The target is an Hpt (histidine phosphotransfer) domain protein from Bacteriovoracales, and the sequence used here may represent one domain of the full protein. Its binding site is a largely helical surface that mixes hydrophobic side chains with acidic ones. The binder is a nanobody (VHH). Every structure and binding outcome described here comes from computation rather than experiment.

Target sequence: MLFNDKNLVAMFHGDEDIFLEIKADFIRTYQEMVDRIKDAAKHNDADELQISAHTLKGVLSTFCAEPIKELAFELETMGKEKVTSGALEKTLALEVQMKQLIKELENFDSSSMK

Starting nanobody: QVQLQESGGGLVQAGGSLRLSCAASGRTSDIFVNGWFRQAPGKEREFVAAVIVALGYRYYADSVKGRFTISRDNAKNTVFLQMNSLKPEDTAVYYCAGAEEFSGLRGREGYDYWGKGTQVTVSS

Modelled complex:
Amino acid sequence: MLFNDKNLVAMFHGDEDIFLEIKADFIRTYQEMVDRIKDAAKHNDADELQISAHTLKGVLSTFCAEPIKELAFELETMGKEKVTSGALEKTLALEVQMKQLIKELENFDSSSMK
Amino acid sequence: QVQLQESGGGLVQAGGSLRLSCAASGRTSDIFVNGWFRQAPGKEREFVAAVIVALGYRYYADSVKGRFTISRDNAKNTVFLQMNSLKPEDTAVYYCAGAEEFSGLRGREGYDYWGKGTQVTVSS
Repeated sequence: MLFNDKNLVAMFHGDEDIFLEIKADFIRTYQEMVDRIKDAAKHNDADELQISAHTLKGVLSTFCAEPIKELAFELETMGKEKVTSGALEKTLALEVQMKQLIKELENFDSSSMK
Repeated sequence: QVQLQESGGGLVQAGGSLRLSCAASGRTSDIFVNGWFRQAPGKEREFVAAVIVALGYRYYADSVKGRFTISRDNAKNTVFLQMNSLKPEDTAVYYCAGAEEFSGLRGREGYDYWGKGTQVTVSS
């Protein structure tokens, strides 16, 4: 599982309504966040790479998705260090894991957050 | 450490508008959630609105939905509360809050940093 379900339940306990809204928004918008990172990588835009990866890292932290968050952190660090070589390959690997995370969140039973 | 400072409070007639600002200084990159709370005389501090910074997700108390808008200028590390169609029951000290992690939006225990507050008074 690409997210820690116990931590996610603890984070949103009593707030299932908020979690469901945030999940729906994330499912609708995650591809745009990934595409922003891809475009930065393709254009060797280190500043945009840092900014876009930082944003995704924060979102992944909200969903307790630590393995994918580490990939986003690596991309953010590459942007900070002005190193874009290899960023596109790493972003494509991130995208594969993002799609799997979305499937896992869609199948996740959040009723224990009540 | 993060420091928060509110401004923009004041006296306004019912139906009027105010815009509150909250400037953040210090280690502001650590803020994942900004919130606004308010406390009327003799009442508990209550949730008004919040934004999850990375998502841009905005959440409002039912009593302010459609009238108040939370927003954030990430470049200036400043969060705003636009308050329209103000009512006398909106009279309170308004507090800006920040959290380094998501730990519930509506409870004050989920927030690590607090401003000193700014008074909003709505006359009838």

Residues are numbered sequentially along each chain, not by an antibody convention. All three complementarity-determining regions (CDRs) of the starting nanobody meet the target. In CDR1, Phe32 lies against target Gly58. In CDR2, Ala54 also meets target Gly58, Leu55 covers target Ile22 and Val59, and Tyr59 rests on target Ile18. Tyr57, in the same loop, spans target Ile18, Glu21 and Ile22 and hydrogen-bonds to Glu21. In CDR3, Phe102 contacts target Met11 and Phe12, and Leu105 contacts target Ile18, while Arg106 forms salt bridges with target Asp15 and Asp17 and a hydrogen bond to the Gly14 backbone.

Each round mutates the best design so far, called the incumbent, and is judged against it.

## Round 1: position 103

The mutation under evaluation is p.Ser103Leu, and the result is a predicted looser binder than the incumbent. Binder Ser103, in CDR3, only grazes target Met11. Leucine might seem a good partner for methionine, but the variant cannot be placed reliably on the target, so the loop may have little room for it. Serine stays.

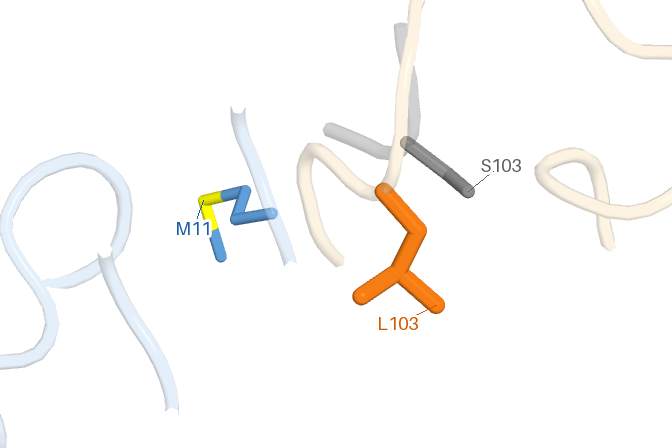
The p.Ser103Leu site beside target Met11, with the old side chain in gray, the new one in orange and the target residue in blue. Only one of the repeated predictions is pictured each time, with dashes for its possible hydrogen bonds; some don't hold up in repeat predictions, and the text doesn't count them.

## Round 2: position 102

Variant p.Phe102Tyr behaves in the model as a binder about equivalent to the incumbent. The ring keeps target Met11 and Phe12 and adds Thr62. Elsewhere, binder Ala54 no longer packs against target Gly58, and binder Arg106 loses its hydrogen bond to target Gly14. Gains and losses may offset each other, and the mutation is not kept.

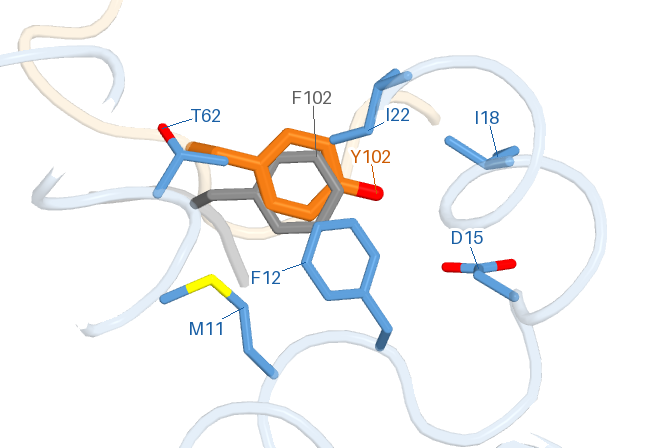
The p.Phe102Tyr site with target Met11, Phe12, Ile22 and Thr62.

## Round 3: positions 59 and 102

Predicted affinity following p.Tyr59Leu and p.Phe102Glu turns out lower. Binder Tyr59 ordinarily rests on target Ile18, and binder Phe102 on target Met11 and Phe12; without these rings, no dependable pose emerges. A carboxylate facing hydrophobic side chains is a plausible cause, although neither mutation is tested alone. Both are discarded.

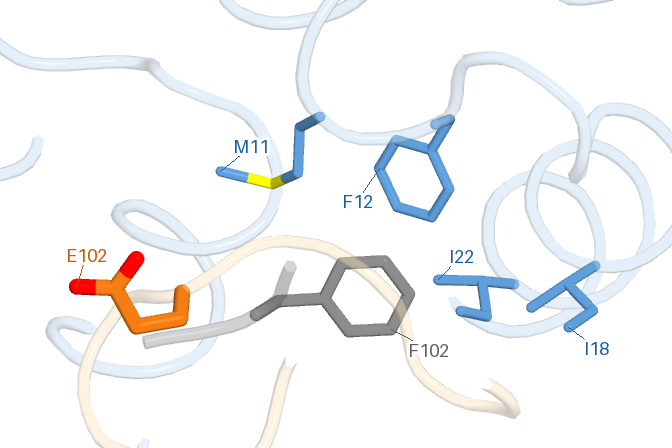
Mutation p.Phe102Glu, overlaid on the earlier design's pose, with target Met11, Phe12, Ile18 and Ile22.

## Round 4: positions 102 and 104

This round looks at p.Phe102Glu with p.Gly104Leu, and the predicted call is greatly reduced binding. Again the ring serving target Met11 and Phe12 is removed, and binder Gly104, which brushes target Met11 and Asp15, acquires a bulky side chain. The variant's placement is uncertain. Buried charge and lost glycine flexibility could both contribute, and the incumbent stands.

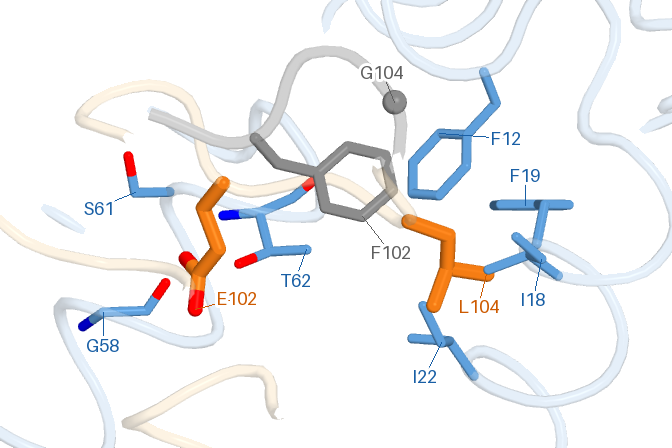
Mutations p.Phe102Glu and p.Gly104Leu, overlaid on the earlier design's pose, with target Phe12, Ile18, Ile22 and Thr62.

## Round 5: position 54

Calculations indicate that p.Ala54Ser strongly disfavors complex formation. The methyl group of binder Ala54 sits against target Gly58, whereas the serine variant finds no convincing pose. Glycine lets a partner approach a helix closely, so an added hydroxyl may lack both space and a hydrogen-bond partner. Alanine is retained.

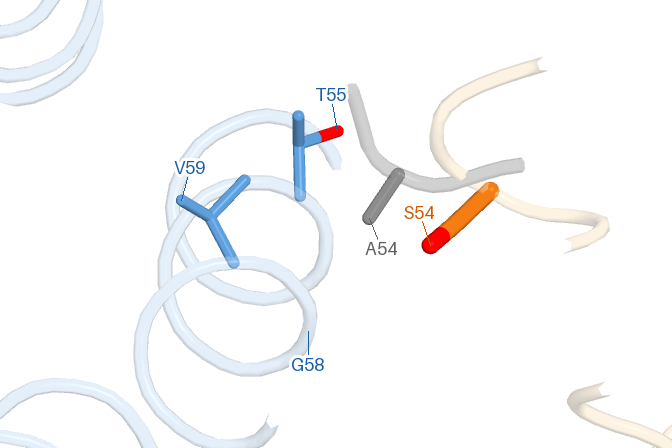
The p.Ala54Ser site with target Thr55, Gly58 and Val59.

## Round 6: position 59

In short, p.Tyr59His is expected to leave binding essentially unchanged. Binder His59 rests on target Ile18 as tyrosine does, suggesting that a smaller, more polar ring can serve this contact. With no clear gain, tyrosine stays.

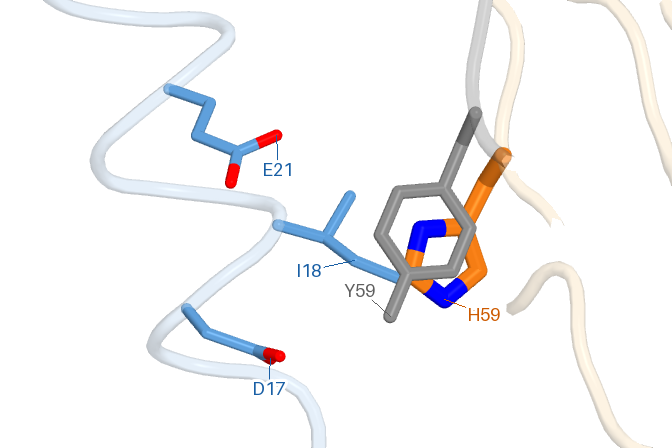
The p.Tyr59His site with target Asp17, Ile18 and Glu21.

## Round 7: position 105

Here p.Leu105Ile is evaluated, and the variant is modelled as a looser binder. Binder Leu105 contacts target Ile18, but its isomer yields no trustworthy complex. Because hydrophobicity is similar, the likelier difficulty is shape, as isoleucine branches closer to the backbone. Leucine is kept.

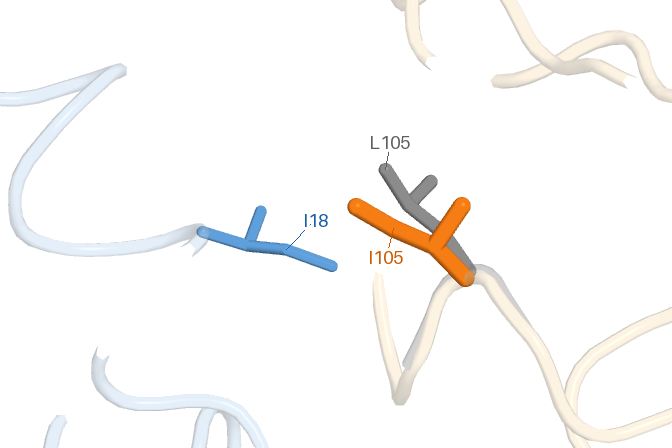
Mutation p.Leu105Ile, overlaid on the earlier design's pose, with target Ile18.

## Round 8: position 29

Variant p.Ser29Phe behaves as an improved binder in the prediction. Binder Ser29, in CDR1, has no persistent target contact, whereas Phe29 lies against target Ile51 and His54 and makes a backbone hydrogen bond to His54. The ring appears to supply a new anchor.

Elsewhere, binder Phe32 gains target Val59, and binder Phe102 gains target Ile22 and Thr62. Binder Ala54 and Leu105 lose their packing, and Arg106 its bond to target Gly14. The variant becomes the incumbent.

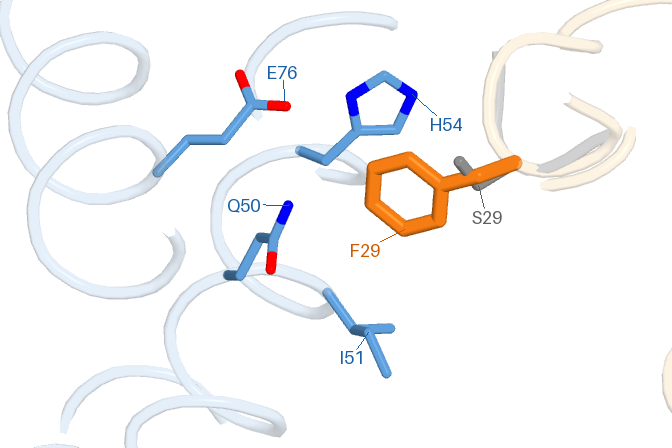
Mutation p.Ser29Phe, with the old binder overlaid on the new pose, beside target Gln50, Ile51, His54 and Glu76.

## Round 9: positions 32 and 57

Computed affinity after p.Phe32Asn and p.Tyr57Gly is lower. Binder Phe32 covers target Gly58 and Val59, while Asn32 merely skims His54, Thr55 and Gly58. Binder Gly57 gives up tyrosine's packing and its bond to target Glu21, scarcely reaching Asp25. New contacts from binder Leu55 and Tyr59 apparently cannot replace the lost aromatic surface, and neither mutation is kept.

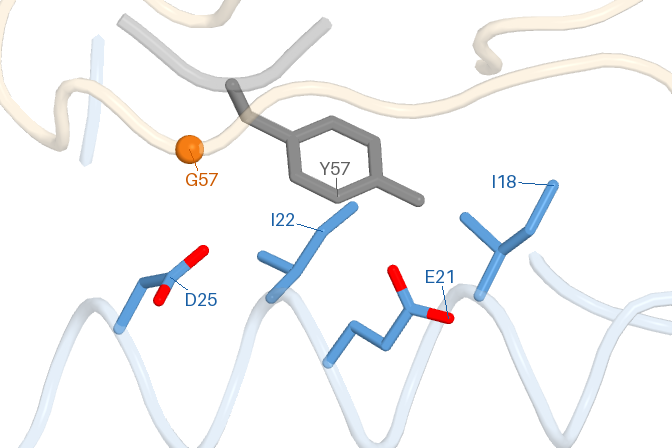
The p.Tyr57Gly site with target Ile18, Glu21, Ile22 and Asp25.

## Round 10: positions 30 and 52

For p.Asp30Asn with p.Ile52Met, the predicted call is reduced binding. Binder residue 30, in CDR1, grazes target His54 in either form, and residue 52, in CDR2, stays against target Ile22. Binder Leu55 even gains target Asp25. The contacts do not explain the decline, and the incumbent is unchanged.

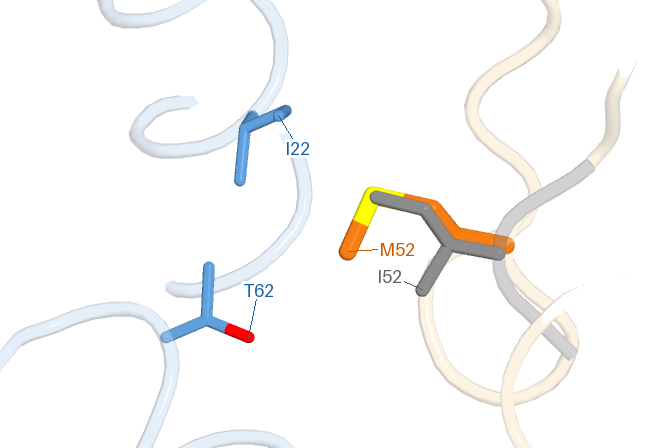
The p.Ile52Met site with target Ile22 and Thr62.

## Round 11: positions 54 and 106

The calculations indicate that p.Ala54Gln with p.Arg106Ser heavily disfavors association. In the incumbent, binder Ala54 lightly touches target Thr55 and Val59, and binder Arg106 pairs with target Asp15. The variant has no well-defined pose. Crowding in CDR2, removal of the salt bridge, or both may be responsible, and the pair is dropped.

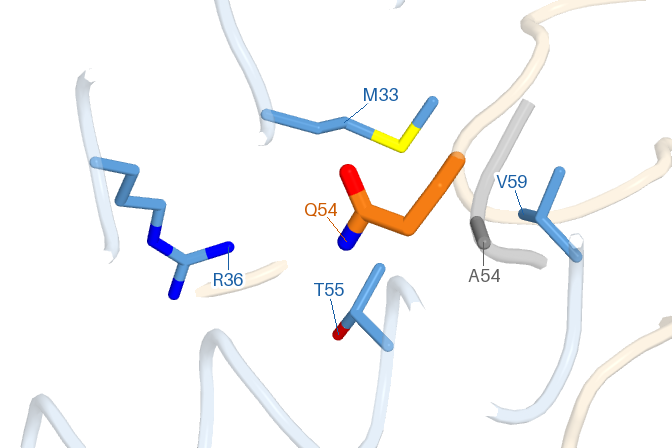
The p.Ala54Gln site with target Met33, Arg36, Thr55 and Val59.

## Round 12: position 57

The prediction for p.Tyr57Phe, in brief, is worse binding. Binder Phe57 still meets target Glu21 and Ile22 but loses Ile18 and the hydrogen bond to Glu21. Binder Tyr59 and Arg106 gain polar contacts with target Asp17, and Arg106 also reaches target Ile18, seemingly without compensating. This points to a useful role for the hydroxyl, and tyrosine remains.

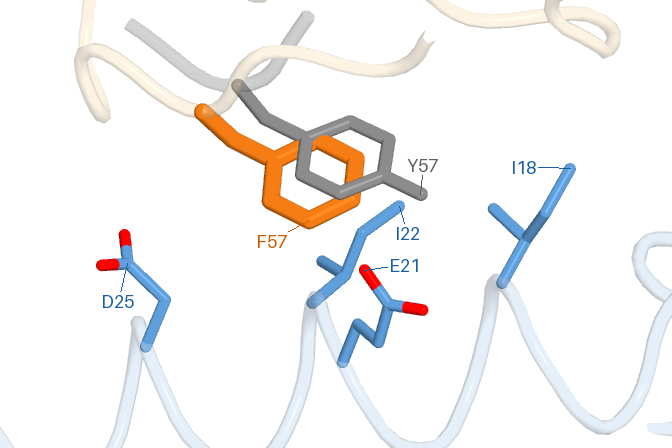
The p.Tyr57Phe site with target Ile18, Glu21, Ile22 and Asp25.

## Round 13: positions 29 and 57

Under evaluation are p.Phe29Tyr and p.Tyr57Trp, and the variant is predicted to bind about as tightly as the incumbent. The pose shifts, however. Binder Tyr29 lacks phenylalanine's hold on target Ile51 and His54, and binder Trp57 exchanges the patch around target Glu21 for Asp25, Phe26, Met33 and Val59. Binder Ala54 and Leu55 settle against target Thr55, while binder Ile52 and Tyr59 lose their packing. The new arrangement appears to balance the old one, and it is not adopted.

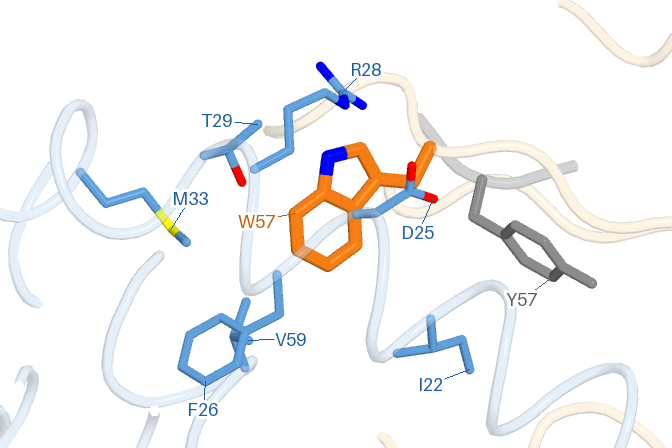
The p.Tyr57Trp site with target Asp25, Phe26, Met33 and Val59.

## Round 14: position 54

Variant p.Ala54Asn is modelled as a severely compromised binder. Although binder Ala54 only brushes target Thr55 and Val59, its replacement leaves no reliable pose. As with serine, added size or polarity seems poorly tolerated, so sparse contacts need not mean that a position is free to vary. Alanine stays.

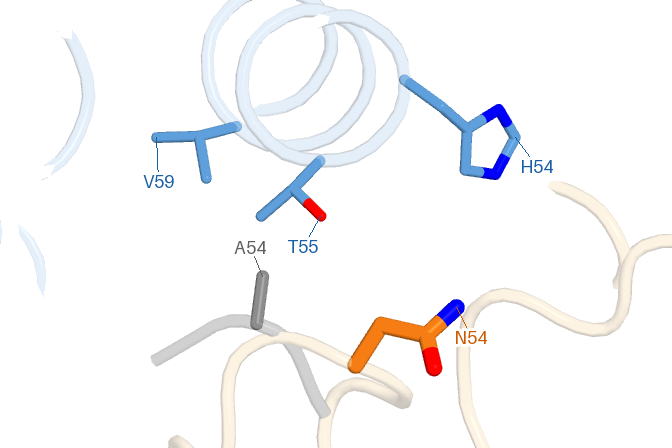
The p.Ala54Asn site with target His54, Thr55 and Val59.

## Round 15: positions 55 and 57

Expected affinity following p.Leu55Tyr and p.Tyr57Gln turns out far lower. In the incumbent, binder Leu55 meets target Val59, and binder Tyr57 spans target Ile18, Glu21 and Ile22. The variant cannot be positioned with confidence. Enlarging one side chain while removing the other's ring may spoil the fit of CDR2, but the effects cannot be separated. Neither is retained.

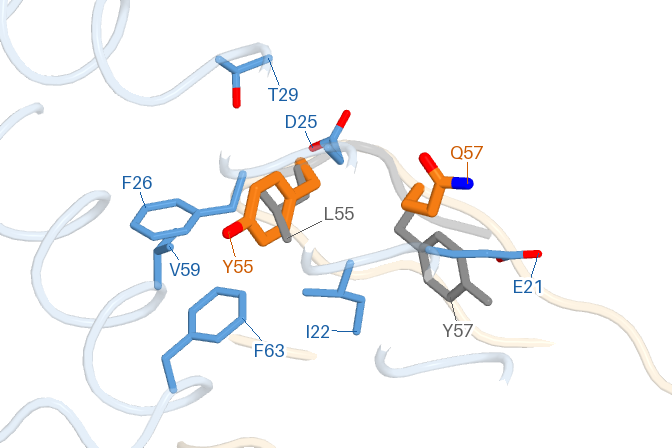
Mutations p.Leu55Tyr and p.Tyr57Gln with target Glu21, Ile22, Phe26 and Val59.

## Round 16: positions 29 and 32

This round examines p.Phe29Ser with p.Phe32Arg, a pair predicted to reduce binding. Reverting binder residue 29 removes the contacts with target Ile51 and His54. Binder Arg32 hydrogen-bonds to target Ser61 instead of covering Gly58 and Val59. The pose shifts, and target Ile22 loses binder Ile52 and Phe102 while gaining Leu55. The new contacts apparently fall short of those surrendered, and the incumbent holds.

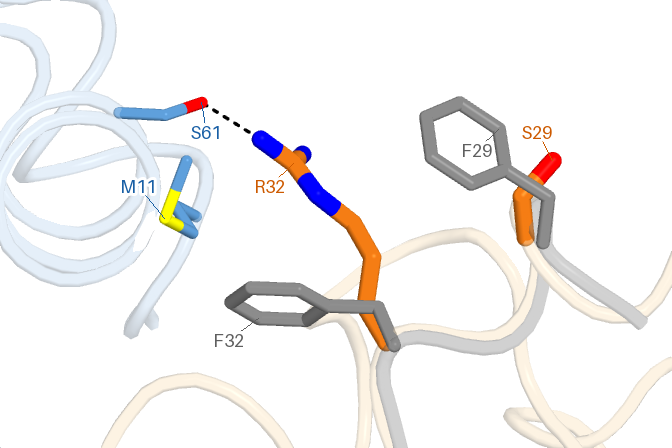
Mutations p.Phe32Arg and p.Phe29Ser, with the old binder overlaid on the new pose, shown with target Met11 and Ser61.

## Round 17: positions 29 and 102

Calculations indicate that p.Phe29Tyr with p.Phe102Tyr favors complex formation. Binder Tyr29 stays against target His54 and hydrogen-bonds to Gln50, giving up the Ile51 contact and the backbone bond. Binder Tyr102 keeps target Met11, Phe12 and Thr62 but loses Ile22.

The bond to target Gln50 is a plausible source of the gain, since p.Phe102Tyr alone is neutral in round 2. That comparison uses a different background, however, so neither mutation can take sole credit. Both are carried forward.

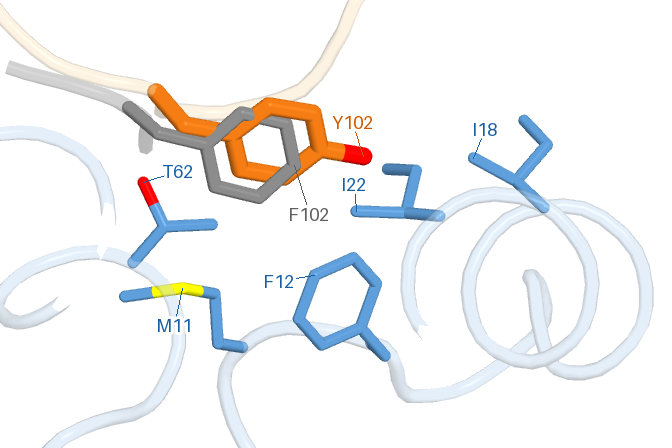
The p.Phe102Tyr site with target Met11, Phe12, Ile18, Ile22 and Thr62.

## Round 18: position 57

Put briefly, p.Tyr57Phe on the new incumbent is expected to worsen binding. Binder Phe57 lies against target Glu21, Ile22 and Asp25, and binder Tyr102 gains target Ile22. As in round 12, the contact with target Ile18 and the bond to Glu21 disappear, strengthening the inference that this pose benefits from the hydroxyl. Tyrosine is kept.

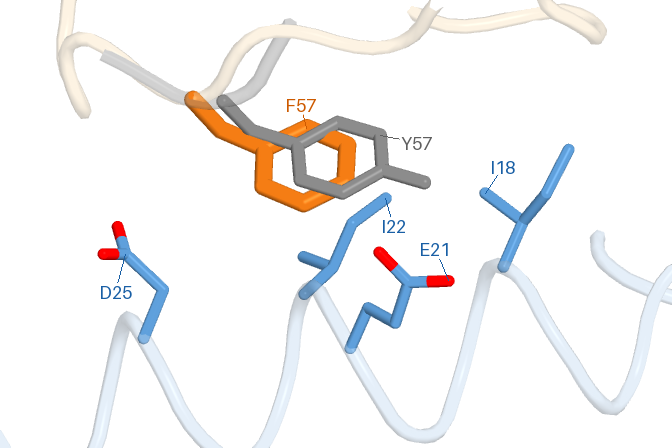
Mutation p.Tyr57Phe beside target Ile18, Glu21, Ile22 and Asp25.

## Round 19: positions 32 and 53

The mutations evaluated are p.Phe32Leu and p.Val53Pro, and the result is a predicted tighter binder than the incumbent. Binder Leu32 retains target Gly58 but not phenylalanine's contacts with Val59 and Thr62. Binder residue 53, in CDR2, has no lasting target contact as either valine or proline, while binder Tyr102 gains target Ile22. These contacts do not readily explain the improvement. Proline may stiffen the loop, or leucine may ease the fit, but neither is tested separately. Both are adopted.

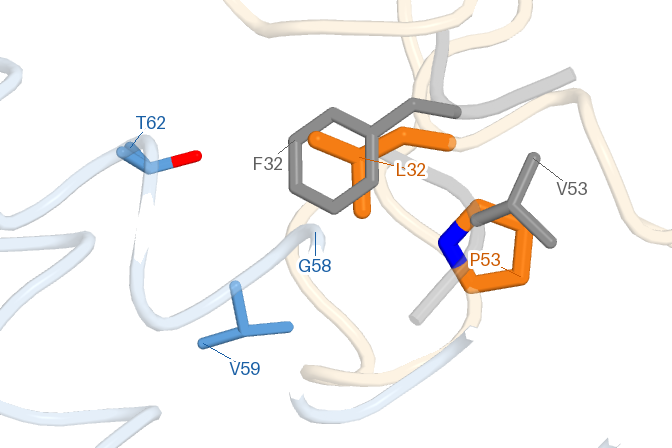
Mutations p.Phe32Leu and p.Val53Pro with target Gly58, Val59 and Thr62.

## The final design and the target's preferences

The best design overall is the round 19 variant, which differs from the start by p.Ser29Tyr, p.Phe32Leu, p.Val53Pro and p.Phe102Tyr. It is predicted to bind far better than the starting nanobody, and its interface is modelled with confidence.

Final nanobody: QVQLQESGGGLVQAGGSLRLSCAASGRTYDILVNGWFRQAPGKEREFVAAVIPALGYRYYADSVKGRFTISRDNAKNTVFLQMNSLKPEDTAVYYCAGAEEYSGLRGREGYDYWGKGTQVTVSS

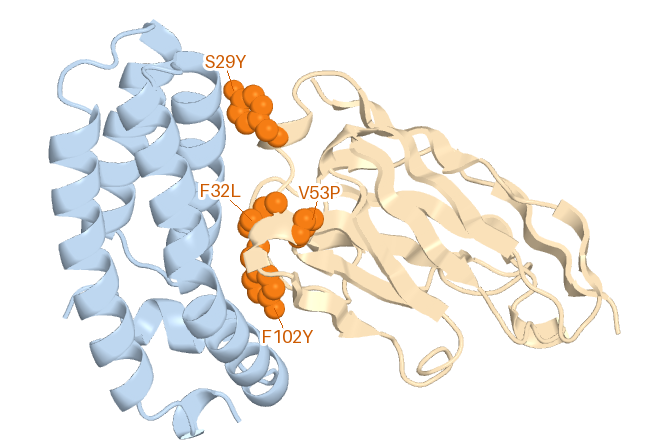
The whole final complex, with the target in pale blue, the binder in pale orange and the side chains that differ from the start as orange spheres.

The predictions favor an aromatic anchor in each CDR. In the final complex, binder Tyr29 lies against target Ile51 and His54 and hydrogen-bonds to Gln50. Binder Tyr57 covers target Ile18, Glu21, Ile22 and Asp25 and hydrogen-bonds to Glu21. Binder Tyr102 meets target Met11, Phe12, Ile22 and Thr62, a patch that also accepts phenylalanine.

Around these anchors, the favored design uses aliphatic side chains: binder Leu32 on target Gly58, Ile52 on target Ile22, Leu55 on target Phe26 and Val59, and Leu105 on target Ile18. Tyrosine or histidine at binder position 59 also serves target Ile18, and binder Arg106 complements target Asp15. Binder position 54 is best left as alanine among the residues tried, and Pro53 is supported only together with Leu32.

The predictions argue most strongly against larger, polar residues at binder position 54. They also disfavor phenylalanine at 57, leucine at 103 and isoleucine at 105. On the less direct evidence of paired mutations, they favor keeping a ring at 57 and avoiding glutamate at 102 and asparagine or arginine at 32.